The target is a bacterial response regulatory domain-containing protein.

Target sequence: MARKILIVDDEPSITVPLKFLMEQNRFDVMVVHSGEDALTAIEVFEPDLVLLDVMLPAVDGFQVCQSLRENPLRKNLKIVFLSAMTRDLDIAKGNTLGADAYITKPFSNAEVVRQVKDLLSG

Starting binder sequence: PSEEDLKIERFFLEQFEKAVKERKEGMKDDEPLEVPLGNVVVILSYRETKEAIKAYKELIKKLEKQ

Modelled complex:
């Protein structure tokens, strides 16, 4: 069965190329545009990995990550931030909240796909 | 970064640039623009497509210097 990737970002210039390339690499992909929609989608879509923007309206990506990690049923869910926030403190916060990786914008779509494959291997 | 990585990012840039080049005259920033990606067509606003072009030019320039 294809591995499931949820992309949470409200910028189509980010989500459209990533979704296209992920699907070319045989992933099943869902895109949502808010943190609240992400929490709903995780229950319905049951992704293996979430690519999560930090800067989301209302419920930001750090809050989403924290909510997911407080749920022991989601301990195996891979969480990867995609963020324009590049300060060491921001990156450290993502890691402290339990993210599996933190990728800064701008990024290579090919490198993101490879990191996703690596995180899901095994 | 491999030459294959660069080809992928150049593909996206080329599609964004083509969509802008082929747009109707006088298109407003918030109007929808069809961007072909292989066998699918995706919709971005003209503004979003221009922003993507800028971002991809900067990304490719950075990758070429490595």
């Amino acid at each position: 069965m294809a591995r499931k990737i949820l992309i949470v970002d409200d910028e189509p210039s980010i989500t459209v190329p990533l979704k296209f390339l992920m699907e070319q690499n045989r992933f099943d992909v869902m895109v949502v545009h808010s943190g609240e929609d992400a929490l709903t989608a995780i229950e319905v879509f049951e992704p293996d990995l979430v690519l999560l923007d930090v800067m989301l309206p209302a419920v930001d990506g750090f809050q989403v990550c924290q909510s997911l990690r407080e749920n022991p049923l989601r301990k195996n869910l891979k969480i990867v931030f995609l963020s324009a926030m590049t300060r060491d403190l921001d990156i450290a916060k993502g890691n402290t909240l339990g993210a599996d990786a933190y990728i800064t914008k701008p990024f290579s779509n090919a490198e993101v796909v490879r990191q996703v494959k690596d995180l899901l291997s095994g | 970064p491999s030459e294959e990585d660069l080809k992928i990012e150049r593909f996206f840039l080329e599609q964004f640039e083509k969509a802008v080049k082929e747009r109707k005259e006088g298109m407003k920033d918030d109007e929808p623009l069809e961007v072909p990606l292989g066998n699918v067509v995706v919709i971005l606003s003209y503004r979003e497509t221009k922003e993507a072009i800028k971002a991809y030019k900067e990304l490719i320039k950075k990758l070429e210097k490595q």

Every structure and binding outcome here is a computer prediction, and none has been measured.

## Step 1: positions 58 and 62

The starting binder takes two substitutions in its second helix, E to K at position 58 and K to E at position 62. Neither original residue holds a steady contact with the target. The pair is predicted to boost binding, and this design becomes the incumbent.

K58 stays clear of the target, while E62 just grazes target P106. Elsewhere, binder E9 gives up hydrogen bonds to target S108 and the A110 backbone, and binder L59 leaves target F107. These contacts do not explain the gain.

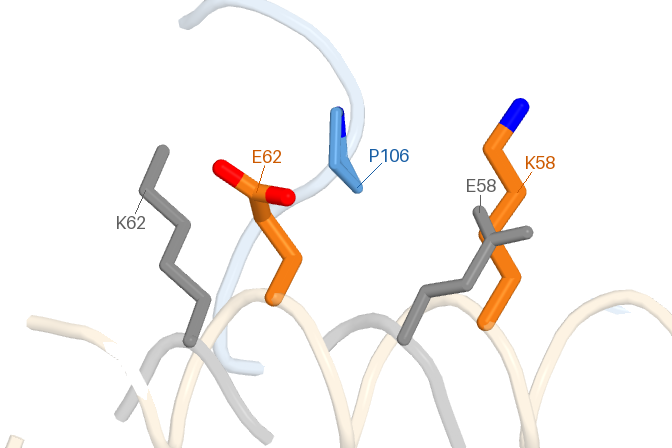
K to E at position 62 and E to K at position 58 are shown with target P106, with old side chains gray, new ones orange and target residues blue. Only one of the repeated predictions is pictured each time, with dashes for its possible hydrogen bonds; the discussion ignores those that don't recur across predictions.

## Step 2: position 54

K to E at position 54 reverses the charge of a second-helix residue that has no lasting contact with the target. The modelled interaction gets weaker, so K54 stays. The glutamate finds no partner either. Longer-range electrostatics or an effect on the helix could be responsible, but the contacts offer no answer.

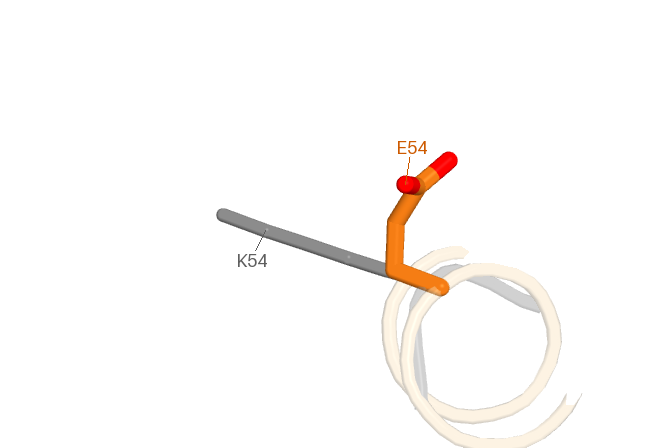
K to E at position 54, with no target residue near enough to draw.

## Step 3: positions 40 and 53

This step combines V to K at position 40, in the second strand, with I to V at position 53, in the second helix. V40 rests against target F20, and I53 is off the interface. Predicted binding improves, and both substitutions are kept.

K40 forms a salt bridge with target E23, V53 remains out of contact, and binder I8 loses touch with target L21. Lysine's reach to an acidic side chain is a plausible source of the gain, although the step does not separate the two substitutions.

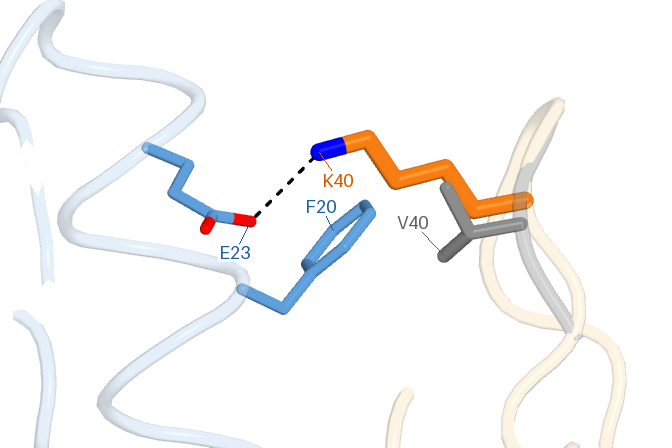
V to K at position 40, beside target F20 and E23.

## Step 4: positions 16 and 44

F to I at position 16 alters a first-helix residue lying against target P17, and L to M at position 44 alters a second-strand residue lying against target P12. Together they are predicted to diminish binding sharply, and the incumbent stands.

The variant cannot be placed reliably on the target, so its contacts are unknown. Both new residues are hydrophobic, which suggests that shape also matters at one or both positions.

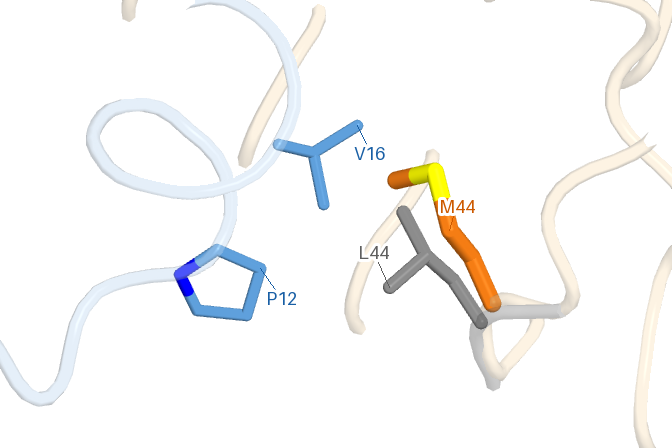
L to M at position 44, laid onto the incumbent's pose with target P12 and V16.

## Step 5: positions 36 and 56

The substitutions are P to K at position 36, a first-strand site without steady target contact, and Y to F at position 56, in the second helix. Y56 leans on target P17 and hydrogen bonds to target N109. The modelled interaction gets stronger, making this the incumbent.

Lacking the hydroxyl, F56 loses the hydrogen bond but lies against target S13 as well as P17. K36 does not engage the target. Binder I8 and F12 pick up target L21, binder F16 shifts from target P17 to V16, and binder D5 leaves target A110. Better nonpolar packing may outweigh the lost bond, though removing a proline from a strand could also help.

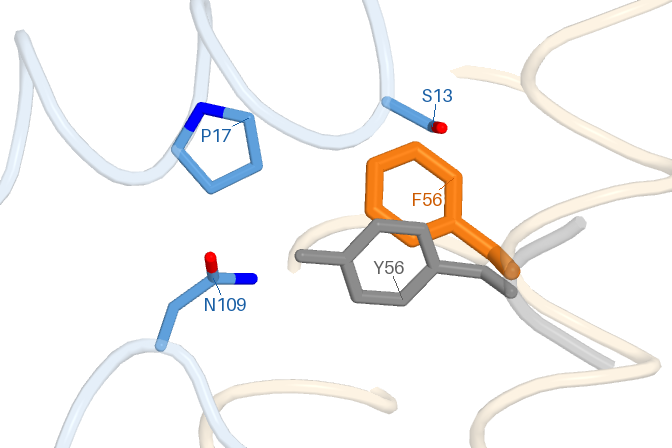
Y to F at position 56, among target S13, P17 and N109.

## Step 6: positions 42 and 52

V to I at position 42 enlarges a second-strand residue touching target V16, while A to N at position 52 enlarges a second-helix residue touching target S13. Predicted binding falls steeply, and neither is kept.

N52 still meets target S13, but I42 only brushes target V16. Binder F16, L44 and F56 lose their respective contacts with target V16, P12 and S13, although binder D5 regains target A110. Added bulk at either site may be prying apart a closely fitted patch.

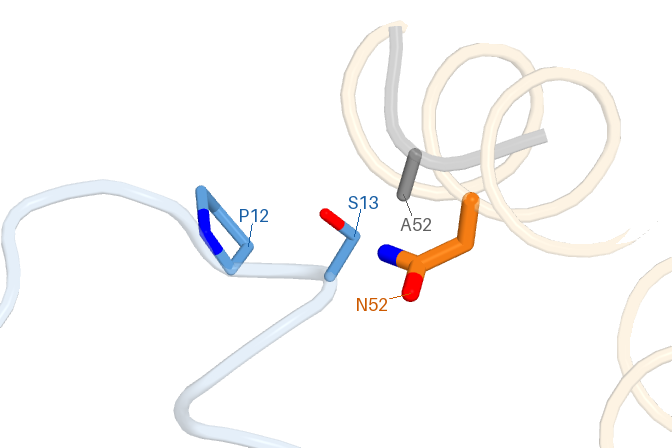
A to N at position 52, next to target P12 and S13.

## Step 7: positions 16 and 55

Here F to R at position 16 accompanies A to P at position 55. F16 sits against target V16, and A55, in the second helix, lightly touches target S13. The modelled interaction gets much weaker, leaving the incumbent in place.

No dependable bound arrangement emerges. Either substitution could be the cause, since arginine brings a charge to a nonpolar contact and proline interrupts the backbone hydrogen bonding of a helix.

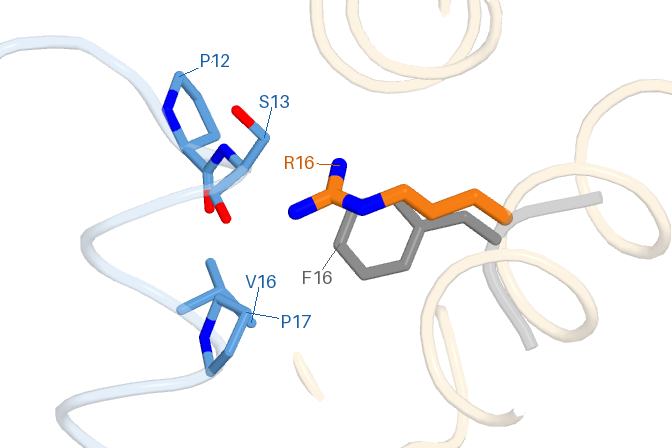
F to R at position 16, overlaid on the incumbent's pose with target P12, S13, V16 and P17.

## Step 8: position 56

F to W at position 56 replaces the ring that lies against target S13 and P17. This alone is predicted to diminish binding greatly, so F56 remains.

W56 touches the same target residues, and binder D5 gains contact with target A110, so the contacts do not account for the drop. The larger indole ring may fit this space poorly even while keeping the same neighbours.

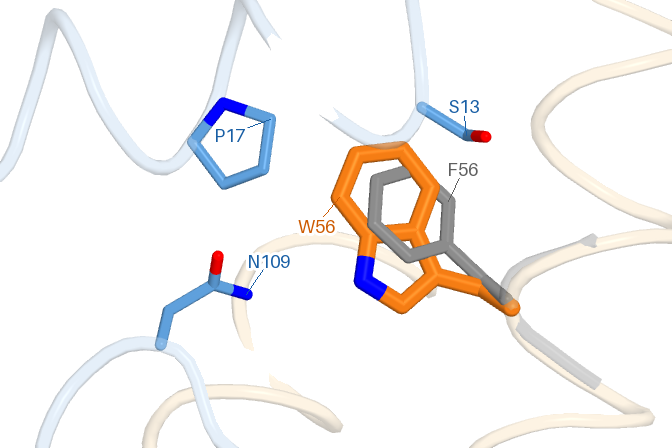
F to W at position 56, with target S13, P17 and N109.

## Step 9: position 5

D to E at position 5 lengthens an acidic side chain in the first helix. D5 forms a salt bridge with target R114 and sits near the like charge of target E111. The computed interaction weakens, and D5 is retained.

E5 keeps the bridge and reaches target A110. Binder E9 recovers its hydrogen bonds to target S108 and the A110 backbone, and binder F11 settles on target F20. However, binder F16, F56 and L59 come away from target V16, S13 and P106, respectively. The gains near the start of the first helix may cost more valuable packing elsewhere.

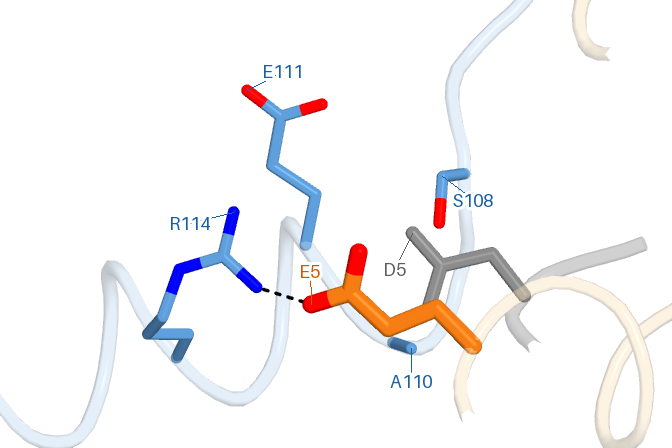
D to E at position 5, near target S108, A110, E111 and R114.

## Step 10: positions 7 and 14

K to E at position 7 and E to K at position 14 exchange charges between first-helix residues that have no steady target contact. Predicted binding is essentially unchanged, and the incumbent stays. Neither new residue engages the target and the net charge is preserved, which may be why the exchange is tolerated.

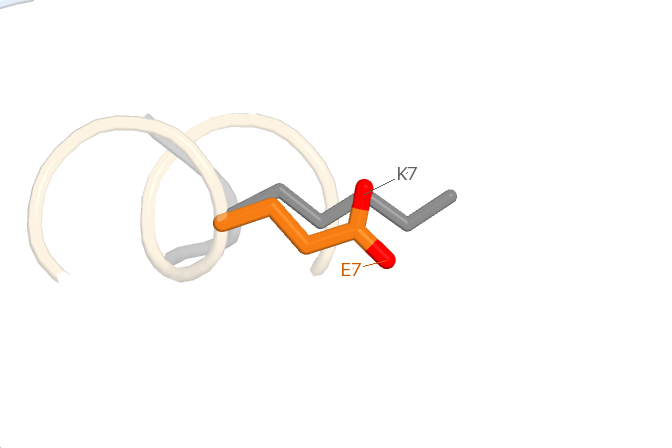
K to E at position 7, with no target residue within drawing range.

## Step 11: positions 40 and 56

This step pairs K to G at position 40 with F to Q at position 56. K40 lies along target F20 and bridges to target E23, while F56 meets target S13 and P17. The modelled interaction holds about level, and the pair is not adopted.

G40 has no stable contact, and Q56 only skims target S13 and P17. Binder F16 gains target P17, while binder F12 loses target L21. The added F16 contact may partly compensate, but the contacts do not fully explain the tolerance. Neither the K40 salt bridge nor a ring at position 56 appears indispensable.

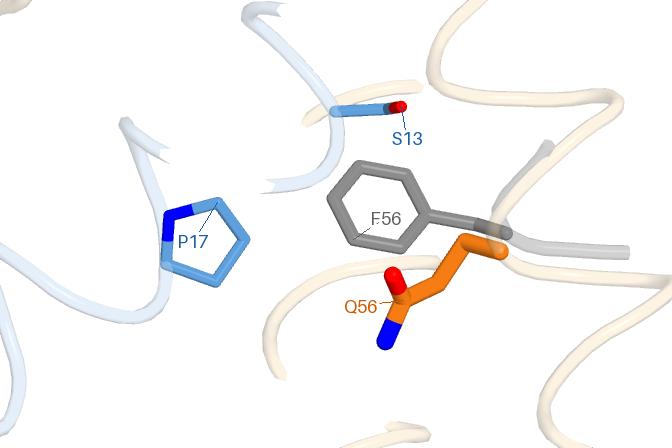
F to Q at position 56, facing target S13 and P17.

## Step 12: position 52

A to S at position 52 adds a hydroxyl to the small residue resting on target S13. The substitution is predicted to boost binding and joins the incumbent.

S52 stays against target S13, and binder D5 gains contact with target A110. Because the substitution comes alone, the gain belongs to it. A small polar group may suit the neighbouring target serine without crowding it, though no new hydrogen bond is seen.

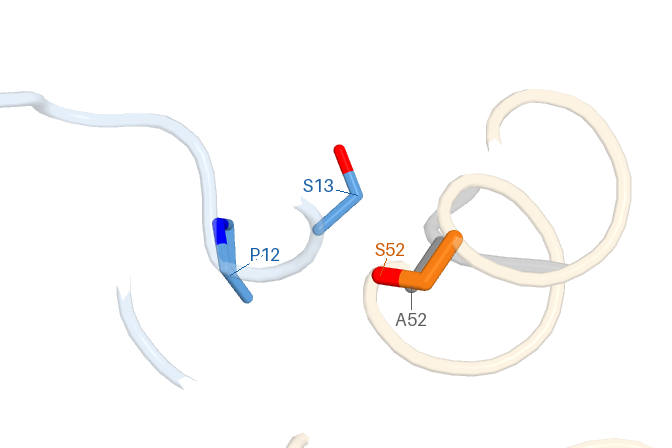
A to S at position 52, alongside target P12 and S13.

## Step 13: positions 5 and 11

The first helix receives D to Q at position 5 and F to M at position 11. D5 touches target A110 and pairs with target R114 close to E111, while F11 makes glancing contact with target F20. The modelled interaction gets far weaker, and both are dropped.

The variant has no trustworthy placement on the target. Neutral glutamine cannot form the salt bridge, which is a plausible cause, but F11 might also support the binder's own fold.

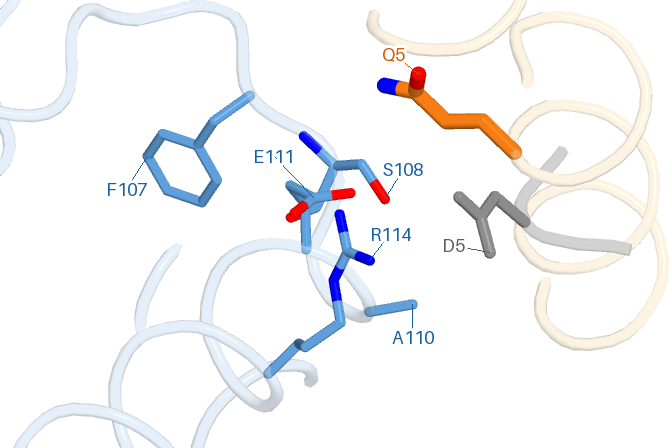
D to Q at position 5, with target F107, S108, A110, E111 and R114.

## Step 14: positions 24 and 25

K to P at position 24 and E to K at position 25 change loop residues that do not steadily touch the target. Predicted binding hardly moves, so the incumbent is unchanged. The new residues also stay off the interface, and the loop seems able to accommodate proline's restricted backbone.

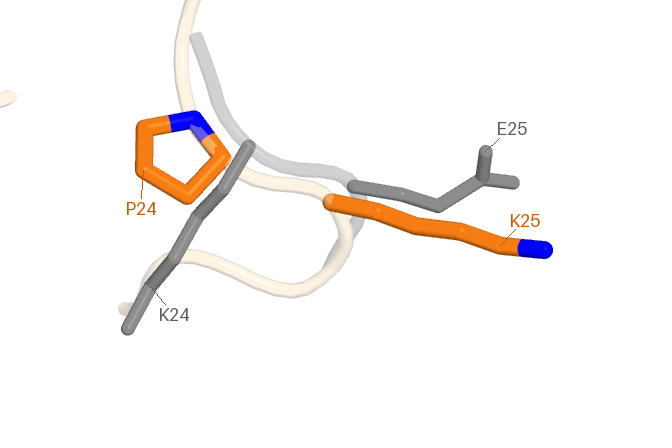
K to P at position 24 and E to K at position 25, with no target residue close enough to show.

## Step 15: positions 40 and 52

K to Y at position 40 replaces the lysine that meets target F20 and E23, and S to Q at position 52 replaces the serine on target S13. A large loss of binding is predicted, and the incumbent keeps K40 and S52.

How the variant would sit on the target is uncertain. Glutamine may be too large for position 52, echoing the asparagine variant, but a bulky ring at position 40 could contribute too.

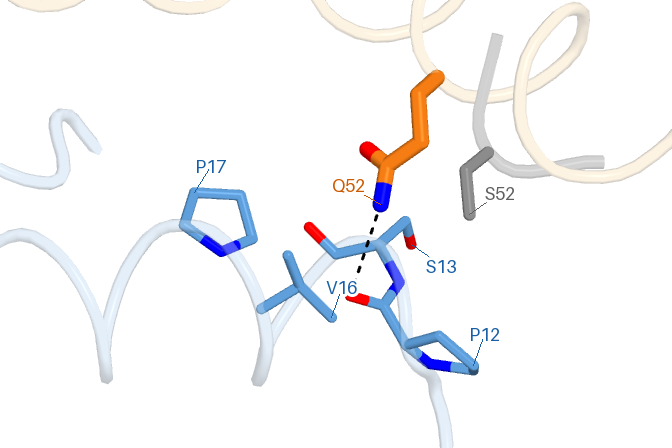
S to Q at position 52, with target P12, S13, V16 and P17.

## Step 16: positions 37 and 52

L to I at position 37, in the first strand, comes with S to V at position 52. L37 contacts target F20, and S52 contacts target S13. The pair is predicted to diminish binding and is set aside.

I37 still meets target F20, and V52 touches target P12 as well as S13, so no lost contact explains the result. Both new side chains branch close to the backbone, which may worsen the fit, and valine also lacks serine's hydroxyl.

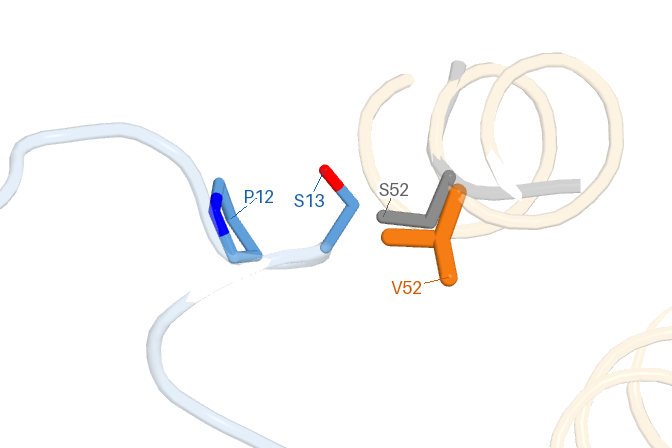
S to V at position 52, close to target P12 and S13.

## Step 17: position 42

V to A at position 42 trims the strand residue that rests on target V16. The modelled interaction is about as strong as before, and V42 stays. Alanine still reaches target V16, which suggests that a small nonpolar side chain is enough here.

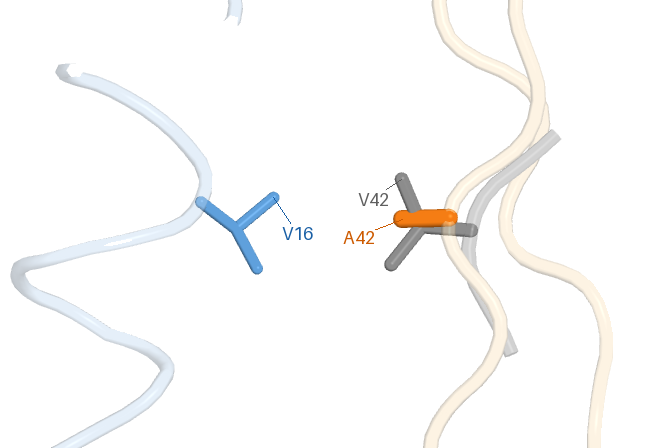
V to A at position 42, opposite target V16.

## Step 18: position 12

F to D at position 12 replaces a first-helix ring nestled against target P17, F20 and L21. Predicted binding drops severely, and F12 is retained.

No reliable bound structure is obtained. The likely reason is that aspartate removes a broad hydrophobic contact and puts a charge, which is costly to bury, against a nonpolar patch.

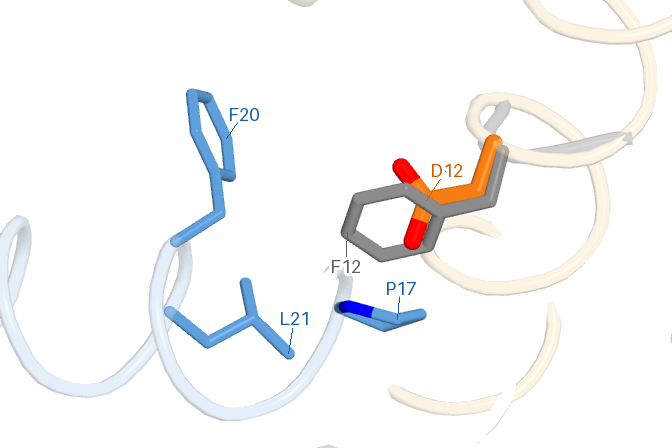
F to D at position 12, superimposed on the incumbent's pose with target P17, F20 and L21.

## The final design and what the target favors

The best design overall is the incumbent from step 12: PSEEDLKIERFFLEQFEKAVKERKEGMKDDEPLEVKLGNKVVILSYRETKESVKAFKKLIKELEKQ

It differs from the start in carrying K36, K40, S52, V53, F56, K58 and E62. Its predicted binding is much stronger, and its interface is modelled with confidence.

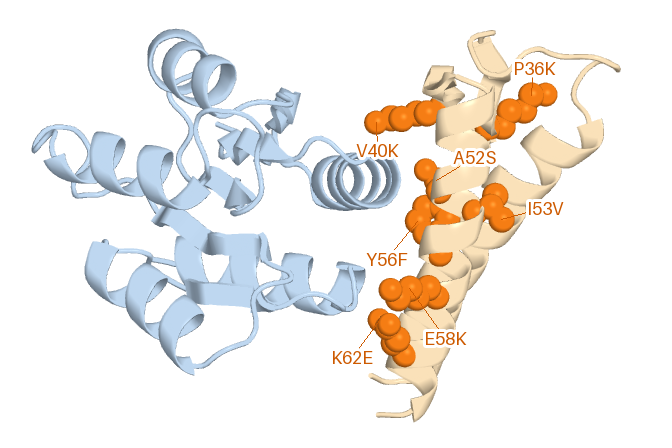
The whole final complex, with the target pale blue, the binder pale orange and side chains that differ from the start as orange spheres.

The predictions favor a closely fitted, largely nonpolar surface over target P12, V16, P17, F20 and L21. Binder F12 is central, surrounded by I8, F16, L37, V42 and L44. Keeping F16 and L44 is prudent, although they are changed only in paired substitutions. Position 42 accepts valine or alanine.

Near target S13, the predictions favor limited bulk. Serine outperforms alanine at binder position 52, while variants carrying asparagine, glutamine or valine there fare worse, each alongside another substitution. Phenylalanine suits position 56, and glutamine is tolerated there in combination with G40.

Around this patch, the favored design pairs binder D5 with target R114, hydrogen bonds binder E9 to target N109, and lays binder L59, E62 and L63 along the target loop from P106 to S108. Aspartate is preferred to glutamate at position 5. Binder K40 complements target E23, though that bridge appears dispensable.

The predictions argue most clearly against aspartate at position 12 and tryptophan at position 56, and also against glutamate at position 54 despite its lack of contact. With less certainty about the individual cause, they disfavor neutralizing position 5, enlarging position 52 beyond serine, charging position 16 and putting proline in the second helix.